# Nanobody variants against a PadR-family transcription regulator

The target was the transcription regulator PadR N-terminal domain-containing protein from Actinomycetes.

Target sequence: MTLAVAKVLRVFIEEPDAPRYGLELMKATGLPSGSLYPVLARLERAGWVRSSRERIDPAVEGRPPRRYYRLTPDGLASARTELAALTEQLSPPRRTTHGIAQPEGGRA

Starting nanobody, numbered sequentially along the chain: EVQLVESGGGLVQPGRSLTLSCAASGFTVSSVTMGWYRQAPGKQRELVAAIANGVVYYADSVKGRFTISRDNAKNSIYLQMNSLRPEDTALYYCAAIDFSNLQKYWGQGTQVTVSS

Computed backbone of the complex, before any changes:
Amino acid sequence: MTLAVAKVLRVFIEEPDAPRYGLELMKATGLPSGSLYPVLARLERAGWVRSSRERIDPAVEGRPPRRYYRLTPDGLASARTELAALTEQLSPPRRTTHGIAQPEGGRA
Amino acid sequence: EVQLVESGGGLVQPGRSLTLSCAASGFTVSSVTMGWYRQAPGKQRELVAAIANGVVYYADSVKGRFTISRDNAKNSIYLQMNSLRPEDTALYYCAAIDFSNLQKYWGQGTQVTVSS
């Protein structure tokens, strides 16, 4: 997993049901638009993210509807699994790995 | 070229067990997240179980009944399915989930039918 992808997925996982906008994601991840939007497009193509447009009246709001993003159910499950695996790999060798993320796997 | 070949599907009675196998070639199964998906008629394909390094995931509907495992020497993954129910009837797919390239690679699927 690249760092850019990991940064984006971590933002989504913090609140999986929250809609996310591009400017918000750039701010939260520190990624510029030239990096962020290709990642979002690839995540959507893979079926981990879906996008939609706002339901607004442009005449009332004075602007066009913005695109927002959410994790799909597959995206949530897959990203949590991959991020947990990366967290375990980054831990120092110990008798007990993460106190929270158990490497036991038997009662996932 | 990446290939995933599932086997072990079939028709079984409720309450019985079945083991699915997936042989991979063109990559090492320990290098990516590996998963089992299933798709019942008229439903979306869902992730049933996944394994990444020492971490496993199970969908709530299969926890305690299904076990994913990996054999690095055979470059294969398995799904042990116990206490099978009619709602487990689906086409089961092996998948390689490559987060470096944001790609999923799929096998052709193996049918599991749980019926009296």
């Amino acid at each position: 997993m690249t760092l850019a992808v990991a940064k984006v997925l971590r933002v989504f996982i913090e609140e999986p049901d929250a809609p996310r906008y591009g400017l918000e994601l750039m701010k939260a991840t520190g990624l510029p638009s030239g990096s962020l939007y290709p990642v979002l497009a690839r995540l959507e193509r893979a079926g981990w993210v879906r996008s939609s447009r706002e339901r607004i009246d442009p005449a009332v709001e004075g602007r066009p509807p913005r695109r927002y993003y959410r994790l799909t159910p597959d995206g949530l499950a897959s990203a949590r699994t991959e991020l947990a695996a990366l967290t375990e790999q980054l831990s120092p060798p110990r008798r007990t790995t993460h106190g929270i993320a158990q490497p036991e796997g038997g009662r996932a | 070229e990446v290939q995933l070949v599932e086997s072990g599907g079939g028709l079984v009675q409720p309450g019985r067990s079945l083991t699915l196998s997936c042989a991979a070639s063109g990559f090492t199964v320990s290098s990516v997240t590996m998963g089992w998906y299933r798709q019942a008629p008229g439903k979306q394909r869902e992730l049933v179980a996944a394994i990444a390094n020492g971490v496993v995931y199970y969908a709530d509907s299969v926890k305690g009944r299904f076990t994913i495992s990996r054999d690095n020497a055979k470059n294969s993954i398995y799904l042990q399915m116990n206490s099978l129910r009619p709602e487990d009837t689906a086409l089961y797919y092996c998948a390689a989930i490559d987060f470096s390239n944001l790609q999923k690679y799929w096998g052709q699927g193996t049918q599991v039918t749980v019926s009296s």

All structures and outcomes here were computed, not measured, and came from assessing the interface of each predicted complex.

## Round 1

Swapping Asn53 to Gly in the binder's CDR2 gave a better predicted binder, which became the running best. Asn53 had rested against the target's Gln89, whereas Gly53 only grazed the target's Ala85. Reduced contact did not explain the gain, though glycine's flexibility may have let the loop settle more comfortably.

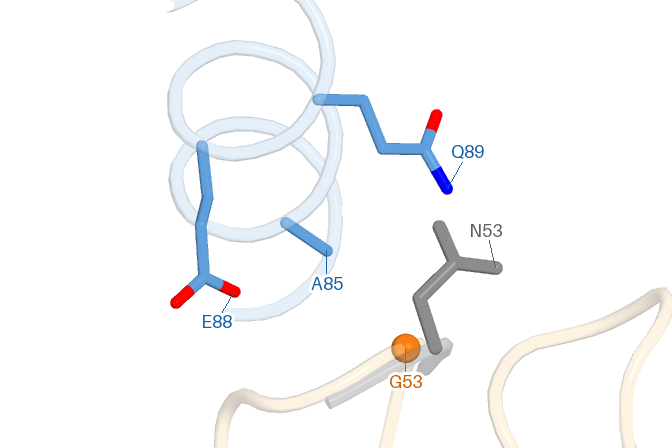
Asn53 to Gly, with the old side chain in gray, the new residue in orange, and target Ala85, Glu88 and Gln89 in blue. Here and below, any dashes link polar atoms that lie close in one sampled model; some don't hold up in repeat predictions, and the text doesn't count them.

## Round 2

With Thr33 to Arg in CDR1, computed binding went down sharply. Thr33 had hydrogen-bonded to the target's Glu82, and the variant could not be placed reliably on the target. Arginine might seem a natural partner for glutamate, but its long, charged side chain probably did not fit this close to the helix.

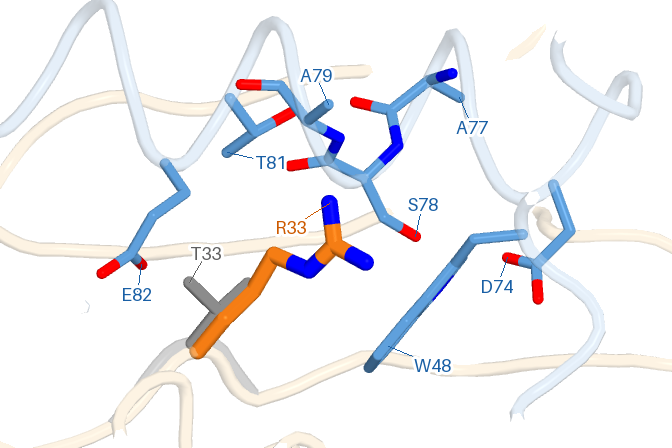
Thr33 to Arg, laid onto the earlier design's pose, near target Trp48, Ser78, Thr81 and Glu82.

## Round 3

The CDR2 swap Tyr57 to Leu scored far below the running best. Tyr57 had lain against the target's helical Ala77 and Thr81, and without it the prediction found no dependable binding arrangement. A branched leucine may have been unable to cover these small residues as a flat ring did.

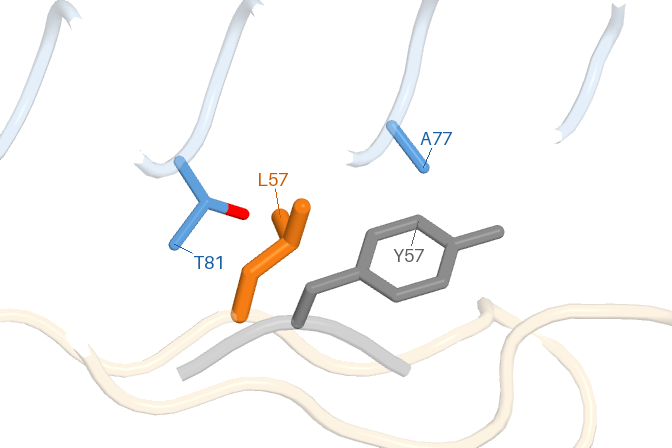
Tyr57 to Leu beside target Ala77 and Thr81.

## Round 4

Two CDR1 swaps, Val32 to Ile and Thr33 to Ser, together came out ahead in the prediction and were carried forward. Position 32 had no consistent contact with the target before or after, and Ser33 kept the hydrogen bond to the target's Glu82. The contacts did not account for the improvement, and neither swap could be credited alone.

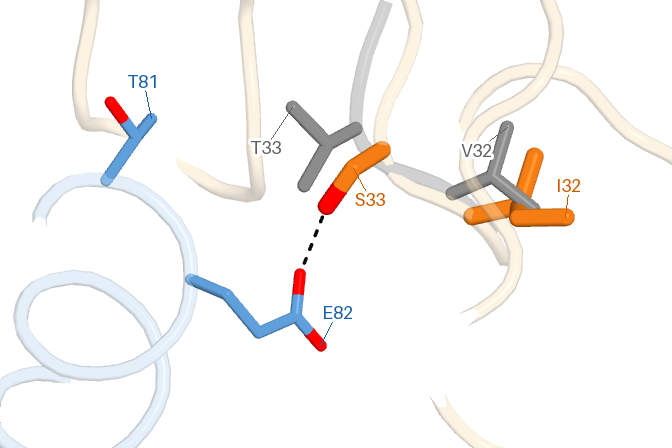
Val32 to Ile and Thr33 to Ser, with target Thr81 and Glu82.

## Round 5

Ser33 to Arg made a much poorer predicted binder. A small hydroxyl side chain had again been bonded to the target's Glu82, and arginine again left the binder's placement uncertain. The repeat strengthened the inference that a complementary charge could not make up for a poor fit here.

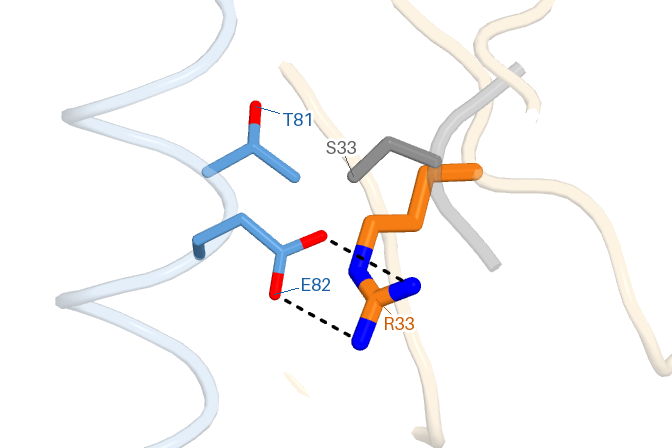
Ser33 to Arg next to target Thr81 and Glu82.

## Round 6

Phe99 to Tyr and Leu102 to Phe, both in CDR3, came out far behind the running best. Phe99 had nestled among the target's Met1, Leu9, Trp48, Ser78, Ala79 and Glu82, while Leu102 had pressed against its Val5, Arg42, Leu43 and Trp48. No trustworthy complex emerged for the variant. An added hydroxyl or a bulkier side chain could each have disturbed this largely hydrophobic surface, but their effects were not separated.

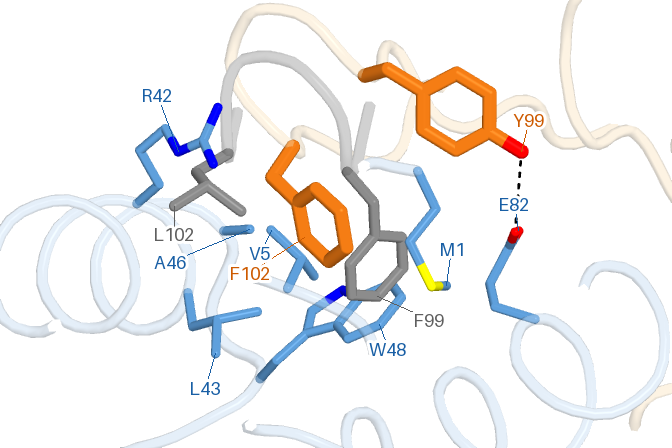
Phe99 to Tyr and Leu102 to Phe among target Met1, Val5, Arg42, Leu43, Trp48 and Glu82.

## Round 7

Computed binding went down steeply when Gly54 to Arg in CDR2 was combined with Leu102 to Asp. The backbone of Gly54 had hydrogen-bonded to the target's Glu88, and Leu102 had covered the nonpolar patch around the target's Val5 and Leu43. The variant's position was left unresolved. Burying aspartate would probably have been costly even near the target's Arg42, and losing glycine may also have strained the loop.

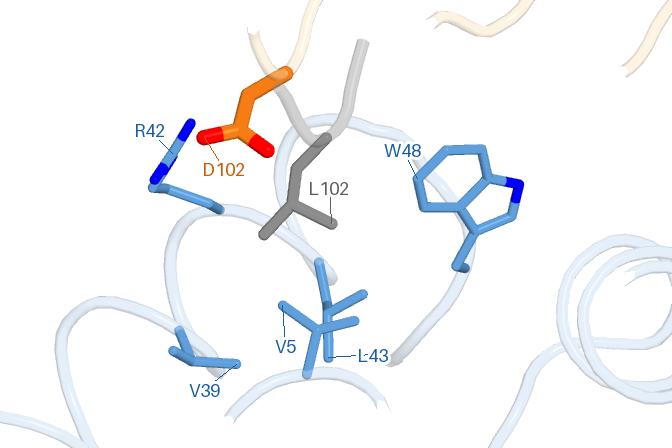
Leu102 to Asp, laid onto the earlier design's pose, with target Val5, Val39, Arg42, Leu43 and Trp48.

## Round 8

Asn101 to Arg in CDR3 scored above the running best and was kept. Asn101 had only brushed the target's Arg42, whereas Arg101 hydrogen-bonded to that residue through its own backbone. Since both side chains were positive, the benefit probably came from a shift in the loop and not from attraction between them.

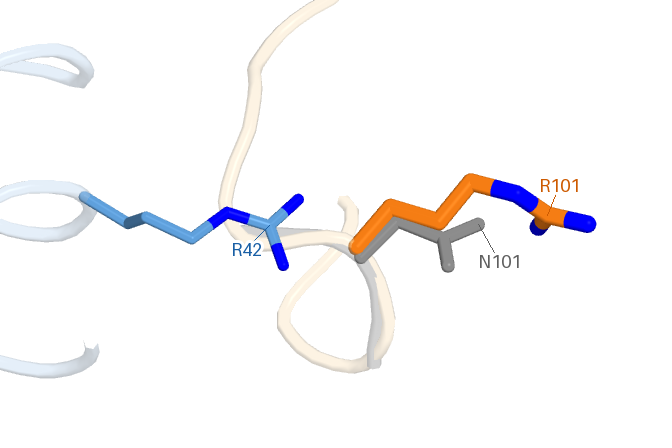
Asn101 to Arg beside target Arg42.

## Round 9

Pairing Phe99 to Tyr with Arg101 to Gln produced a far poorer predicted binder. Phe99 had filled the pocket by the target's Leu9 and Trp48, and Arg101 had made the backbone bond to its Arg42. The new complex was too uncertain to show what survived. Tyr99 was shared with round 6, hinting that the pocket disfavored a hydroxyl, although neither round isolated it.

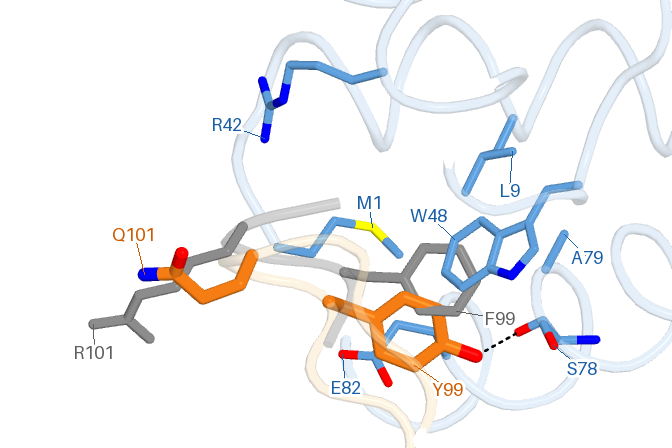
Phe99 to Tyr and Arg101 to Gln, with target Met1, Leu9, Arg42, Trp48 and Glu82.

## Round 10

Leu102 to Val came out behind in the prediction. Valine still met the target's Arg42, Leu43 and Trp48, but no longer reached its Val5. Hydrophobic character apparently preserved the binding arrangement, while leucine's extra length filled the patch better.

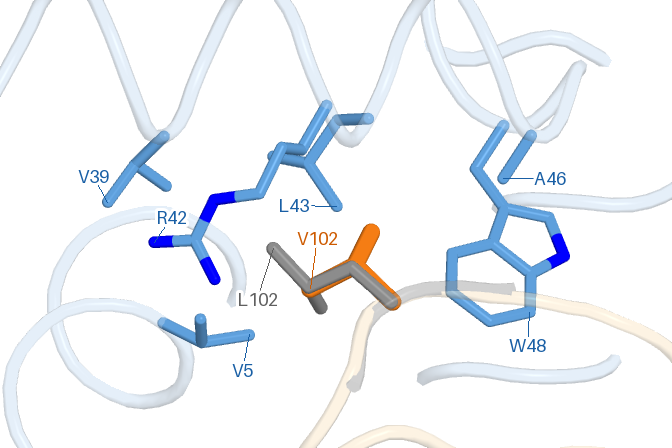
Leu102 to Val among target Val5, Arg42, Leu43 and Trp48.

## Round 11

Together, Tyr57 to Ser and Leu102 to Val scored far below the running best. The variant had no convincing placement, whereas Val102 alone had kept one at a smaller cost. The further drop therefore pointed to Ser57, which was presumably too small to replace the ring against the target's Ala77 and Thr81.

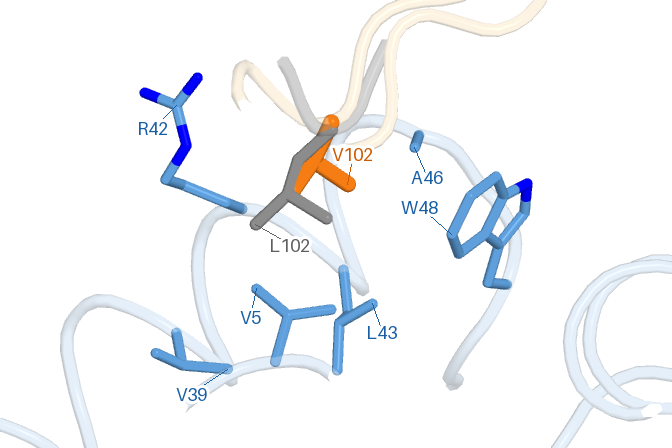
Leu102 to Val, with target Val5, Val39, Arg42, Leu43, Ala46 and Trp48.

## Round 12

After the single swap Phe99 to Leu, computed binding went down a long way. The phenyl ring had spanned from the target's Met1 and Leu9 to its Trp48 and the helix bearing Ser78, and with leucine no well-defined complex was predicted. Since both side chains were nonpolar, the pocket seemed to depend on the ring's size and flat shape as well.

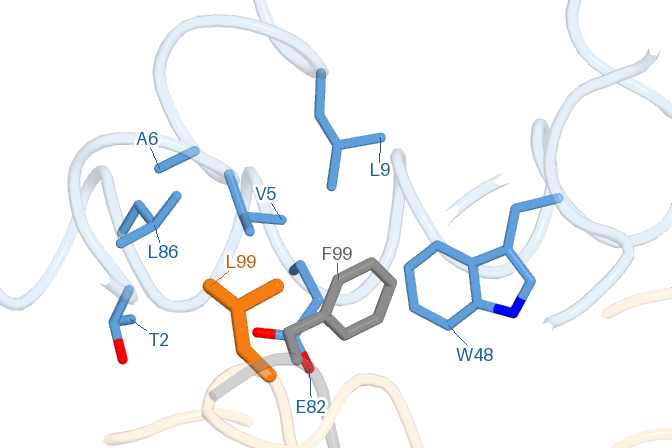
Phe99 to Leu surrounded by target Val5, Ala6, Leu9, Trp48, Glu82 and Leu86.

## Round 13

Ser33 to Leu in CDR1 and Ile97 to Asn in CDR3 gave a better predicted binder, and both entered the running best. Leu33 traded the hydrogen bond to the target's Glu82 for packing along its Ser78, Thr81 and Glu82. Asn97 stayed against the target's Trp48, as isoleucine had, and added a hydrogen bond to it.

Elsewhere, binder Leu47 lost contact with target Ala77, binder Tyr57 with target Thr81, and binder Leu102 with target Leu43. The new interactions apparently outweighed these losses, though each swap's share was unknown. Being shorter than arginine and uncharged, leucine may have fitted where arginine had not.

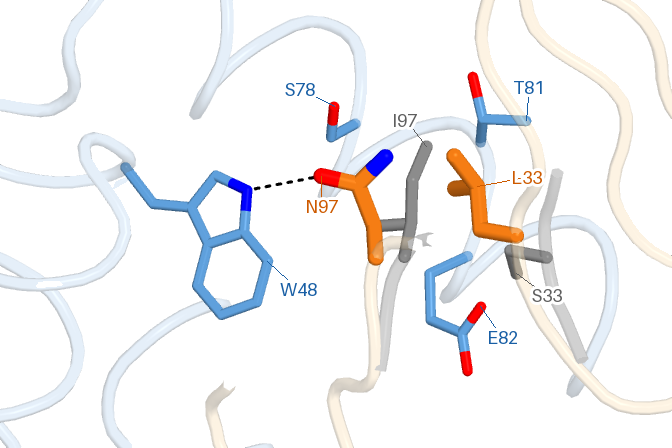
Ser33 to Leu and Ile97 to Asn, with target Trp48, Ser78, Thr81 and Glu82.

## Round 14

The variant carrying Asn97 to Phe and Phe99 to His came out far behind in the prediction. Both original residues had touched the target's Trp48, and no reliable contacts could be read for their replacements. Phe97 was bulkier and lacked asparagine's hydrogen-bonding groups, while His99 offered a smaller, polar ring to a mostly nonpolar pocket. Either could have been responsible.

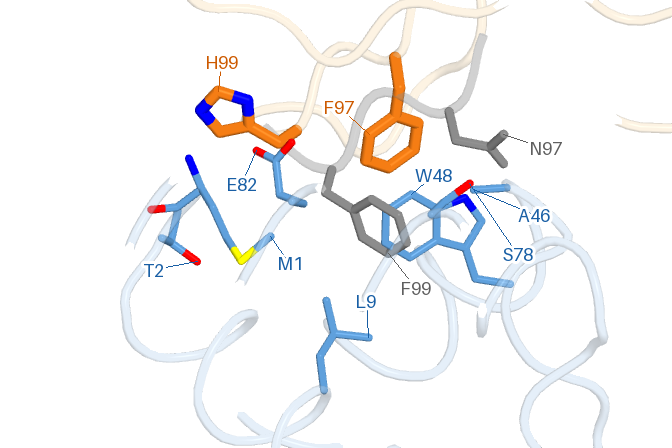
Asn97 to Phe and Phe99 to His near target Met1, Leu9, Trp48, Ser78 and Glu82.

## Round 15

Val55 to Trp in CDR2, with Lys104 to Val in CDR3, made a much poorer predicted binder. Val55 had sat against the target's Ala84 and Ala85. Lys104 had formed a salt bridge with the target's Asp74, hydrogen-bonded to its Ala46 backbone and leaned on its Trp48. The prediction did not settle on a binding mode. Tryptophan may have crowded the helix, and valine could not supply lysine's polar interactions, but the costs could not be told apart.

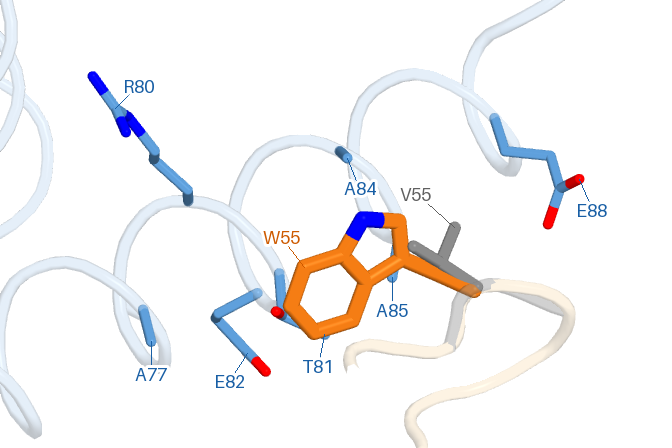
Val55 to Trp, laid onto the earlier design's pose, beside target Thr81, Ala84, Ala85 and Glu88.

## Round 16

Leu33 to Thr with Arg101 to Leu scored below the running best. Thr33 regained the hydrogen bond to the target's Glu82 in place of leucine's broader packing, and Leu101 only skimmed the target's Arg42, without the backbone bond. Binder Ala52 gained contact with target Thr81, while binder Lys104 lost its bond to the backbone of target Ala46. The decline could have come from either swap or both.

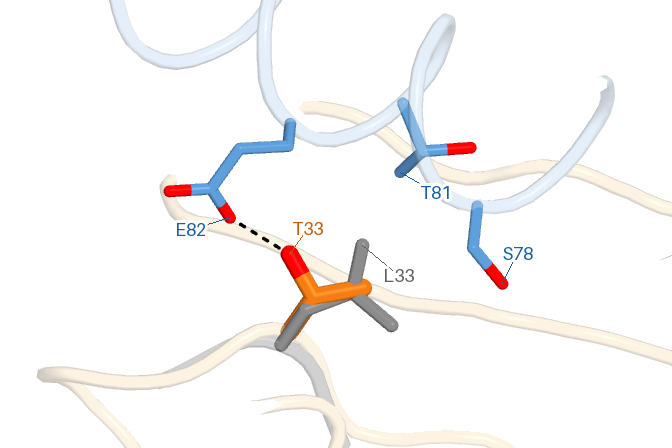
Leu33 to Thr against target Ser78, Thr81 and Glu82.

## The overall best design

The design from round 13 ranked highest and scored far above the start in predicted binding. It carried Val32 to Ile, Thr33 to Leu (by way of Ser), Asn53 to Gly, Ile97 to Asn and Asn101 to Arg.

Final sequence: EVQLVESGGGLVQPGRSLTLSCAASGFTVSSILMGWYRQAPGKQRELVAAIAGGVVYYADSVKGRFTISRDNAKNSIYLQMNSLRPEDTALYYCAANDFSRLQKYWGQGTQVTVSS

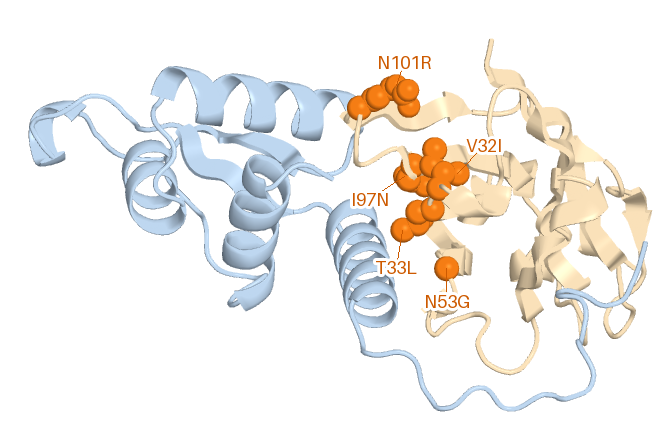
The whole final complex, with the target in pale blue, the binder in pale orange and the side chains that differ from the start as orange spheres.

## What this target wants from a binder

The predictions favored a closely fitted hydrophobic core in CDR3. Binder Phe99 filled the pocket lined by the target's Met1, Leu9 and Trp48, and binder Leu102 had the length to reach the target's Val5. Polar contacts surrounded this core, running from binder to target: Asn97 to Trp48, Ser100 to the Met1 backbone, the Arg101 backbone to Arg42, and Lys104 to Asp74 and the Ala46 backbone. The binder's framework Tyr37, which was never varied, also hydrogen-bonded to the target's Asp74.

Along the target helix from Ala77 to Glu88, the favored binder had a medium-sized, uncharged leucine at 33, a compact valine at 55 and an aromatic ring at 57. Glycine was preferred to asparagine at binder position 53, beside the Gly54 backbone bond to the target's Glu88. Support for Leu33, Val55 and Asn97 came only from paired swaps.

The clearest things to avoid in the binder were arginine at 33, leucine or serine at 57, leucine at 99 and, less severely, valine at 102. The predictions also disfavored polar rings at 99, aspartate or phenylalanine at 102, glutamine or leucine at 101, large residues at 54, 55 or 97, and valine at 104, although these were tested only in combinations.